Biochemist: The target is a PaaI family thioesterase from an unclassified Novosphingobium.
Its sequence is: MQSGIGDLASGLAPADRRWERMDGCGEFADLAGPFFWTTDRVGEGEVARFGFRASQKHCNMRPMCHGGMLATFADIALARGLRMAGDVPAPIPTITLSLDFLAPAPLGAWVEARVTLSRLARSTGFISAMIDADGDPVLRASGVFRHFRNAK
The starting design, an 89-residue minibinder, is: GDAEIRAKLEMYLKMDFKELRKYVKENPEEVKNFLEMLVNAAQNTEDVKKKNILTKLVIYLTQVVQMPEKQAKKARAKFKKYAKAYLAL

This is the structural model for those sequences.
Amino acid sequence: MQSGIGDLASGLAPADRRWERMDGCGEFADLAGPFFWTTDRVGEGEVARFGFRASQKHCNMRPMCHGGMLATFADIALARGLRMAGDVPAPIPTITLSLDFLAPAPLGAWVEARVTLSRLARSTGFISAMIDADGDPVLRASGVFRHFRNAK
Amino acid sequence: GDAEIRAKLEMYLKMDFKELRKYVKENPEEVKNFLEMLVNAAQNTEDVKKKNILTKLVIYLTQVVQMPEKQAKKARAKFKKYAKAYLAL
């Protein structure tokens, strides 16, 4: 069985940060991944970053990353970002995912999300991300998520 | 190892774009094995500069194999740049 040359780079994150591989995310995330995360210090706070390497399995025939794969990444990054920034436990069901596709992400690009918690309400979280490919904006994302931090 | 990577990069650098496209088409297992060697080296180095160069080599050689001719030609130019950077380490 021939494994795809175009997927060999999927495990390579940039050397600019200490990227950690996201493990234990379930079969769908394993199929779509691998995904990575890291944090940066910005002032007194931390900013969560998430990423993946656009590989052949993620791409259409052009080859550019499918819009649906970018949507999958955005959903995962926003939910995990809410868990981290809001200090809320799983599960975090998606209520709304709003996406603007700005530009294509080509094969080999590092696709990276910087997440921002907009508001943590009693039972919902509002979070957004600008997502770039090798530094060029490709997706503007926002989400509304249910959370159970205050559930008794 | 490093010595084998250097030898392979020297071989690749001798090929123009037309020769390289023919080589990758005719030798898919050898190209895959080289890419796996580069990935393994990138994952096992703590040197940020070396890791970046190795990562770029994987990306651009993959694009030479996978992209349409116009984009593959640009990718070869980038691959050549990073091959020379590796050999200068």
Where is the site?

Structural biologist: The binder's third and fourth helices face the target's N-terminal stretch, from Ile5 to Ala15, and a neighboring patch including Arg53, Gln56, Leu107 and Gly108. All structures and outcomes here are computational predictions, not measurements. Swapped residues always belong to the binder, and those they touch to the target.

Biochemist: We begin with E36V+V39Y+P68W. Glu36 rests on target Leu8, Val39 on Leu8 and Leu12, and Pro68 grazes the target's Arg62 and Pro63. Is the variant a weaker or stronger partner?

Structural biologist: Much weaker, the prediction says. Tyr39 adds contact with Gly11, but Val36 hardly reaches Leu8 and Trp68 only brushes target Met61. Binder Leu35, Thr62 and Gln66 all lose packing, so the added bulk may disturb the fit.

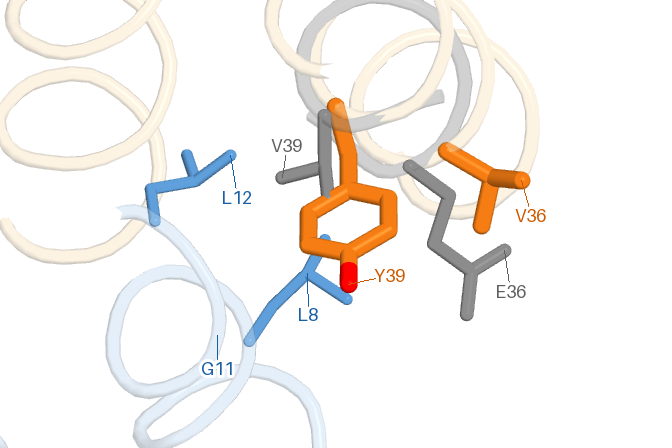
V39Y and E36V beside target Leu8, Gly11 and Leu12, with old side chains gray, new ones orange and target residues blue. In every panel, a dashed line is a polar contact in that particular model; the text counts only contacts that most of the models share.

Biochemist: Thr62, in the fourth helix, lies against target Ile5. What is the expected effect of T62Q?

Structural biologist: It should diminish binding. Gln62 hydrogen-bonds to the backbone of Ile5 and Gly6 but stops packing on Ile5. Those bonds probably don't repay the lost nonpolar contact and the cost of taking an amide out of water.

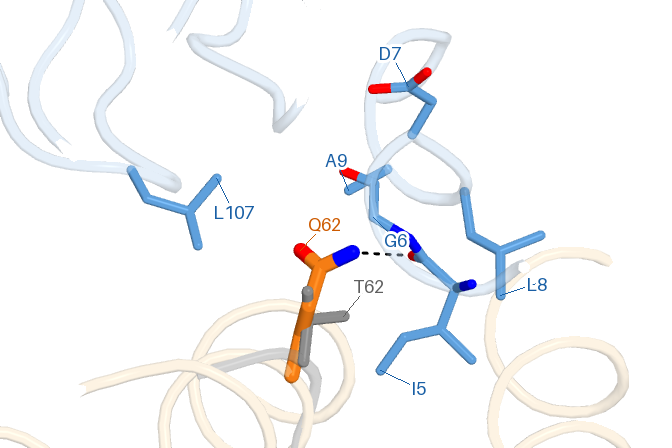
T62Q near target Ile5, Gly6 and Leu107.

Biochemist: In P28E+N52E+V65A, Pro28 grazes target Ile5, Asn52 grazes Ala15, and Val65 packs against Ile5. Does this make the binder less effective?

Structural biologist: No, it is predicted to be more effective, and becomes the working design. Both glutamates remain marginal and Ala65 touches Ile5 less, so the contacts don't explain the gain.

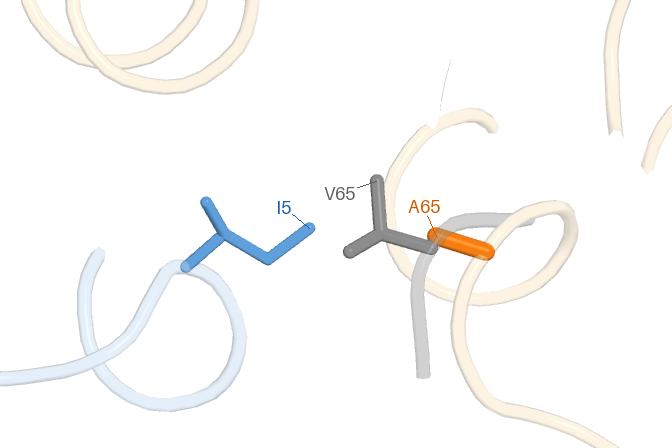
V65A beside target Ile5.

Biochemist: Next is L35N+T62A+Q63M+A65W. Leu35 covers target Ile5 and Leu8, Gln63 hydrogen-bonds to Leu107's backbone, and Thr62 and Ala65 skim Ile5. Where does it stand against the working design?

Structural biologist: Far behind in predicted binding. Ala62 and Trp65 pack on Ile5, but Asn35 loses Leu8 and Met63 meets Leu107 without the hydrogen bond. The binder shifts, bringing its Lys56 near the like-charged target Arg53. Any of these could hurt.

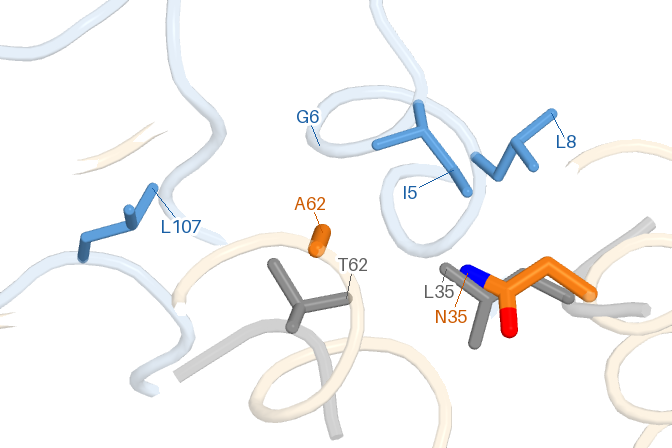
L35N and T62A with target Ile5, Gly6, Leu8 and Leu107.

Biochemist: Take E36D+E52D+T62G+Q66N. Glu36 lies on target Leu8, Glu52 and Thr62 touch only lightly, and Gln66 hydrogen-bonds to Gln56 while packing on Leu107. Is it worse at binding?

Structural biologist: Yes, the modelled binding is worse. Every side chain gets shorter: Asp36 scarcely meets Leu8, and Asn66 touches both partners but loses the hydrogen bond. Reach may matter, and glycine can also destabilize a helix.

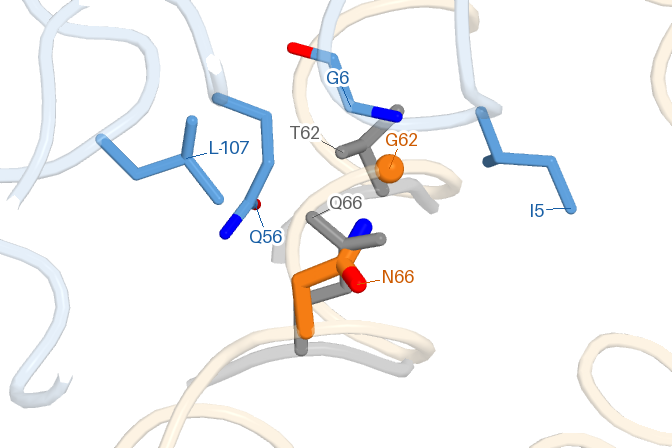
Q66N and T62G among target Ile5, Gly6, Gln56 and Leu107.

Biochemist: With K51A+I59T+A65V, Lys51 starts against target Ala15, Ile59 against Arg53 and Gly108, and Ala65 at the edge of Ile5. Weaker or stronger?

Structural biologist: Far weaker, by prediction. Ala51 nearly leaves Ala15, Thr59 loses Arg53, and Val65 adds no real packing. Binder Val39 and Gln43 also come off Leu12, suggesting a looser hold on that hydrophobic residue.

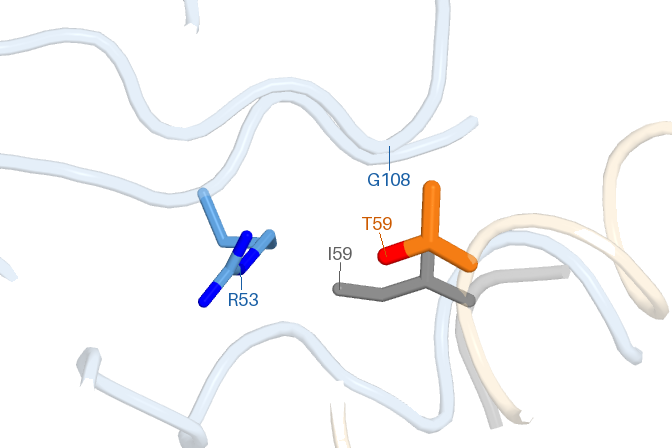
I59T with target Arg53 and Gly108.

Biochemist: In L35F+Q43N+I59F+Q66Y, the old residues touch target Ile5 and Leu8, Leu12, Arg53 and Gly108, and Gln56 and Leu107, respectively. What should we expect?

Structural biologist: Sharply diminished binding is expected. No reliable complex emerges, so there are no new contacts to read. The aromatic rings may simply need more room than the interface offers.

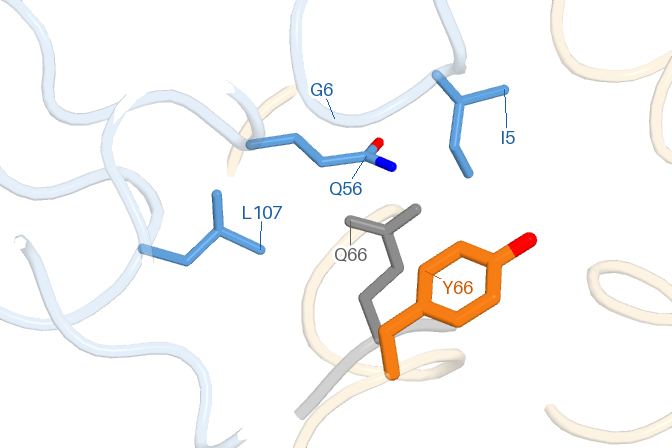
Q66Y laid onto the earlier design's pose, with target Ile5, Gly6, Gln56 and Leu107.

Biochemist: Now K32L+V58I+P68I. Lys32 packs on target Ile5 and hydrogen-bonds to Ser3's backbone, Val58 sits on Ala9 and Leu12, and Pro68 is peripheral. Is the binder less effective?

Structural biologist: Yes, much less, as computed. Leu32 gains Leu8 but cannot make the hydrogen bond, and Ile68 stays peripheral. Ile58 loses Leu12, as do binder Val39 and Gln43. Perhaps the larger residue at 58 props the surfaces apart, though it isn't changed alone.

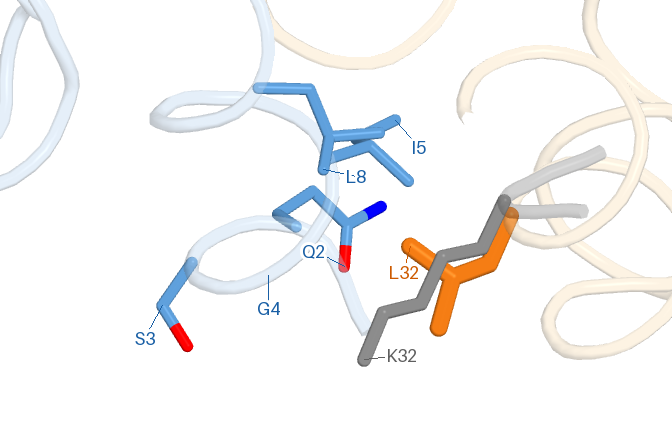
K32L near target Ser3, Ile5 and Leu8.

Biochemist: What about L35Y+E36K+T55K? Leu35 and Glu36 share target Leu8, Leu35 also meets Ile5, and Thr55 rests on Leu12. Where does it place?

Structural biologist: Far behind the working design in the prediction, with no trustworthy binding arrangement. A long, charged lysine seems ill suited to the spot against Leu12, but the other swaps could be responsible.

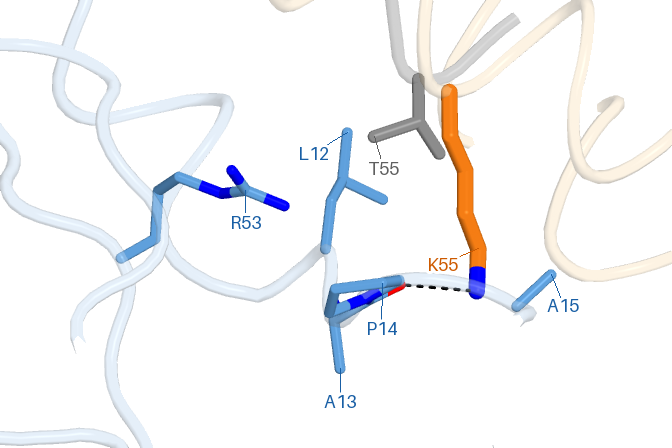
T55K near target Leu12, Ala15 and Arg53.

Biochemist: For A42L+I59A+Q66L, Ala42 brushes target Leu12, Ile59 contacts Arg53 and Gly108, and Gln66 contacts Gln56 and Leu107. Is this one worse?

Structural biologist: Yes, it is predicted to bind far worse, and its placement is uncertain. Leu42 might crowd Leu12, Ala59 might leave a gap, and Leu66 cannot hydrogen-bond to Gln56. I can't separate those effects.

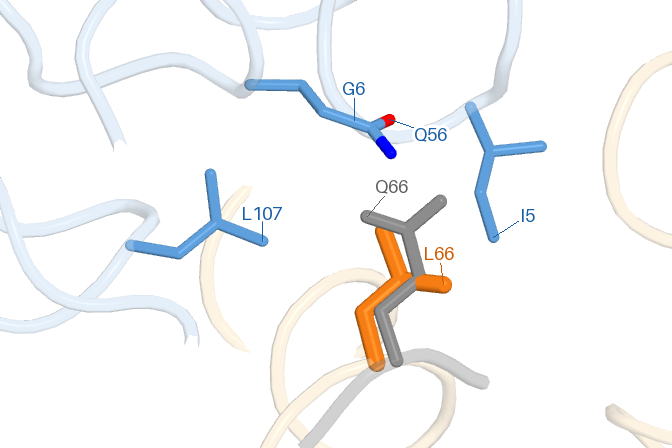
Q66L with target Ile5, Gly6, Gln56 and Leu107.

Biochemist: V58F alone replaces the valine sitting on target Ala9 and Leu12. A weaker or stronger partner?

Structural biologist: Much weaker, it appears from the prediction, which finds no convincing way to seat the binder. Here the swap is isolated. Valine probably fills a tight space that cannot take a ring, which also fits the earlier result with isoleucine.

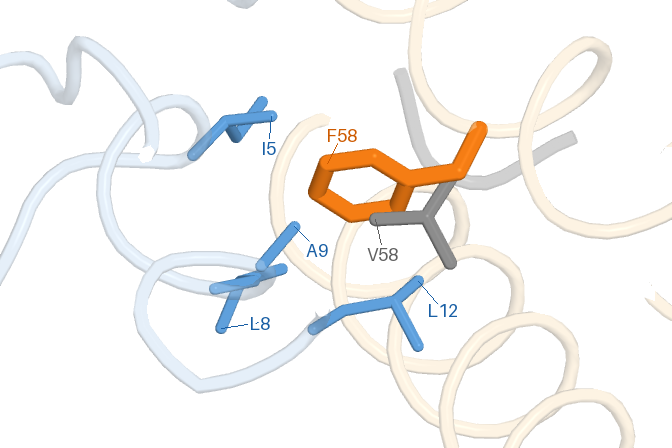
V58F among target Ile5, Leu8, Ala9 and Leu12.

Biochemist: Consider L35R+E36R+K51R+E52D. The first pair of positions lies on target Leu8, with Leu35 also on Ile5, while Lys51 meets Ala15 and Glu52 grazes it. The expected effect?

Structural biologist: Greatly diminished predicted binding, without a dependable model of the complex. I suspect Arg35, which would put a charge against hydrophobic side chains, but that is only an inference.

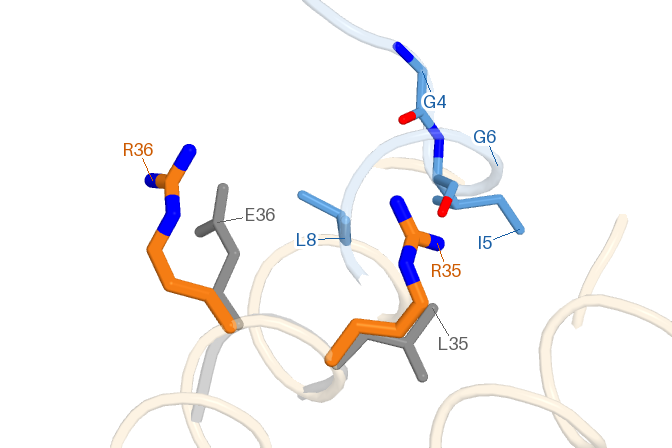
L35R and E36R laid onto the earlier design's pose, near target Ile5 and Leu8.

Biochemist: Q66M replaces the glutamine that hydrogen-bonds to target Gln56 and packs on Leu107. Does it make the binder less effective?

Structural biologist: No, more effective by prediction, and we carry it forward. Met66 gives up the hydrogen bond but packs against Ile5, Gly6, Gln56 and Leu107. Its flexible, unbranched, nonpolar chain seems to bridge both parts of the site. Leucine and tyrosine may lack the right shape, though their rounds included other swaps.

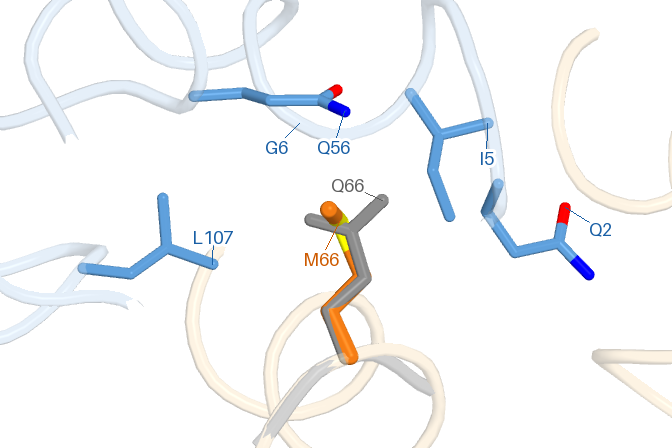
Q66M among target Ile5, Gly6, Gln56 and Leu107.

Biochemist: Then K51R+I59V+T62I+R76Y. Lys51 meets target Ala15, Ile59 meets Arg53 and Gly108, Thr62 skims Ile5, Gly6 and Leu107, and Arg76 has no steady contact. Where does it stand?

Structural biologist: Ahead in predicted binding, so this is the new working design. Arg51 and Val59 keep the same partners, Tyr76 stays clear of the target, and binder Val39 loses Leu8. Ile62 now packs on Ile5 and Leu107. A nonpolar residue there is a plausible source of the gain, but no variant isolates it.

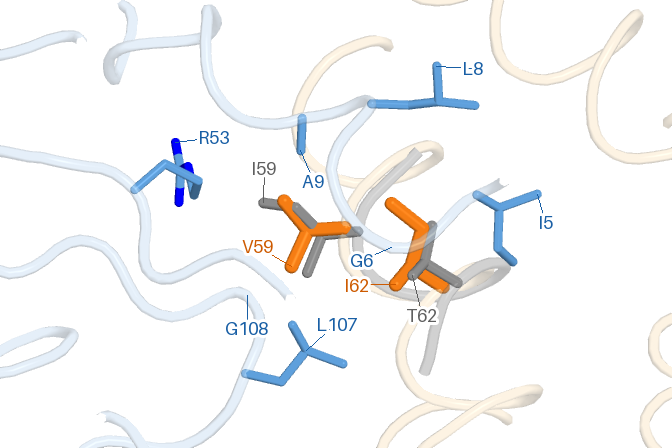
I59V and T62I with target Ile5, Arg53, Leu107 and Gly108.

Biochemist: Glu52 now hydrogen-bonds to the backbone of target Ala15. Is E52D worse?

Structural biologist: No, the predictions are about equivalent, and Glu52 stays. The shorter aspartate only brushes Ala15, so this bond at the rim seems to contribute little.

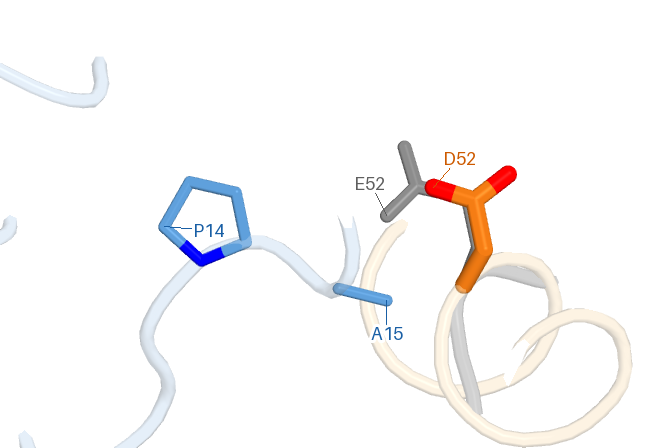
E52D beside target Pro14 and Ala15.

Biochemist: In E28W+E36A+V39W+M66A, Glu28 grazes target Gln2 and Ser3, Glu36 lies on Leu8, Val39 on Leu12, and Met66 spans from Ile5 to Leu107. Weaker or stronger?

Structural biologist: Far weaker as modelled, with no credible docked position. Alanine presumably cannot replace methionine's bridge, and Trp39 may be too bulky, as Tyr39 may have been.

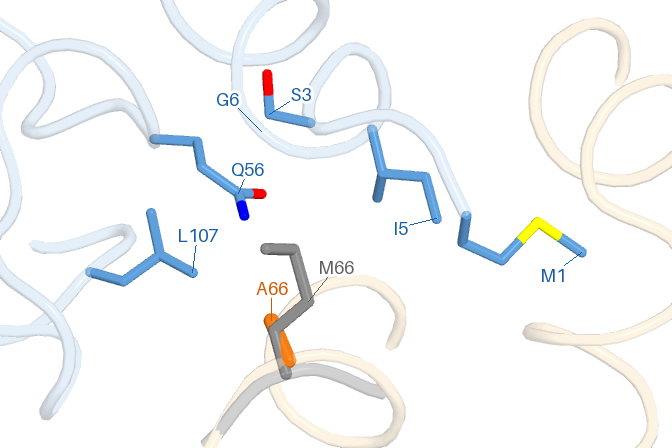
M66A with target Ile5, Gly6, Gln56 and Leu107.

Biochemist: Gln43 rests on target Leu12. What is the expected effect of Q43H?

Structural biologist: Essentially none is expected, so Gln43 stays. Histidine packs on Leu12 too, suggesting that either shape can cover it.

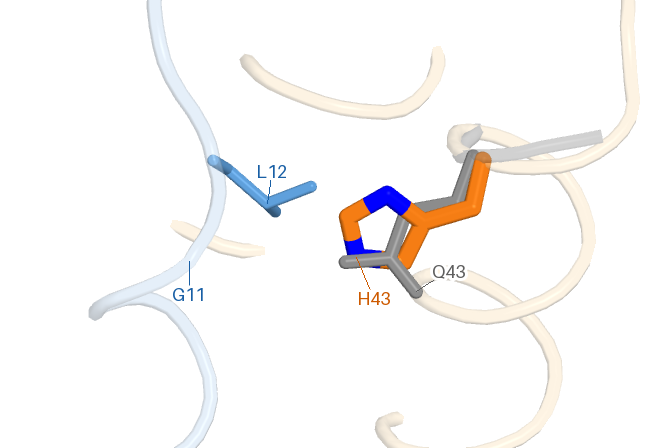
Q43H beside target Gly11 and Leu12.

Biochemist: Which design is best overall?

Structural biologist: The one carrying P28E+K51R+N52E+I59V+T62I+V65A+Q66M+R76Y. It is predicted to bind far better than the start, with a confidently modelled interface.
Its sequence is: GDAEIRAKLEMYLKMDFKELRKYVKENEEEVKNFLEMLVNAAQNTEDVKKREILTKLVVYLIQVAMMPEKQAKKAYAKFKKYAKAYLAL

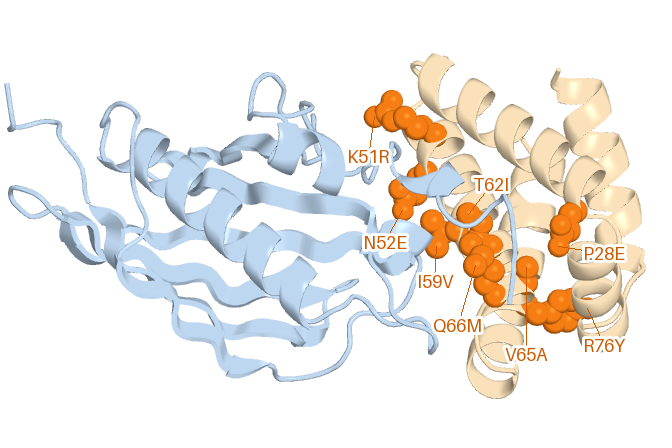
The final complex, with the target pale blue, the binder pale orange and side chains that differ from the start as orange spheres.

Biochemist: So what does this target want from a binder?

Structural biologist: The predictions favor close nonpolar cover of the target's Ile5, Leu8, Ala9 and Leu12, supplied by binder Leu35, Val39 and Val58, with support from Lys32, Glu36, Gln43 and Thr55. They favor bridging target Ile5 and Leu107 with flexible Met66, the best-supported gain, and probably Ile62. Alongside, binder Gln63 hydrogen-bonds to Leu107's backbone, Met67 packs on target Pro63 and Leu107, and a medium aliphatic residue at 59 meets Arg53 and Gly108. At the rim, binder Val48 and a long side chain at 51 cover Ala15, while 43 accepts histidine and 52 aspartate.

The clearest things to avoid are phenylalanine at 58 and glutamine at 62. Combined swaps also argue, less firmly, against polar or aromatic residues at 35, rings at 39, and short side chains at 66. Overall, the predictions favor snug packing over extra bulk or extra hydrogen bonds.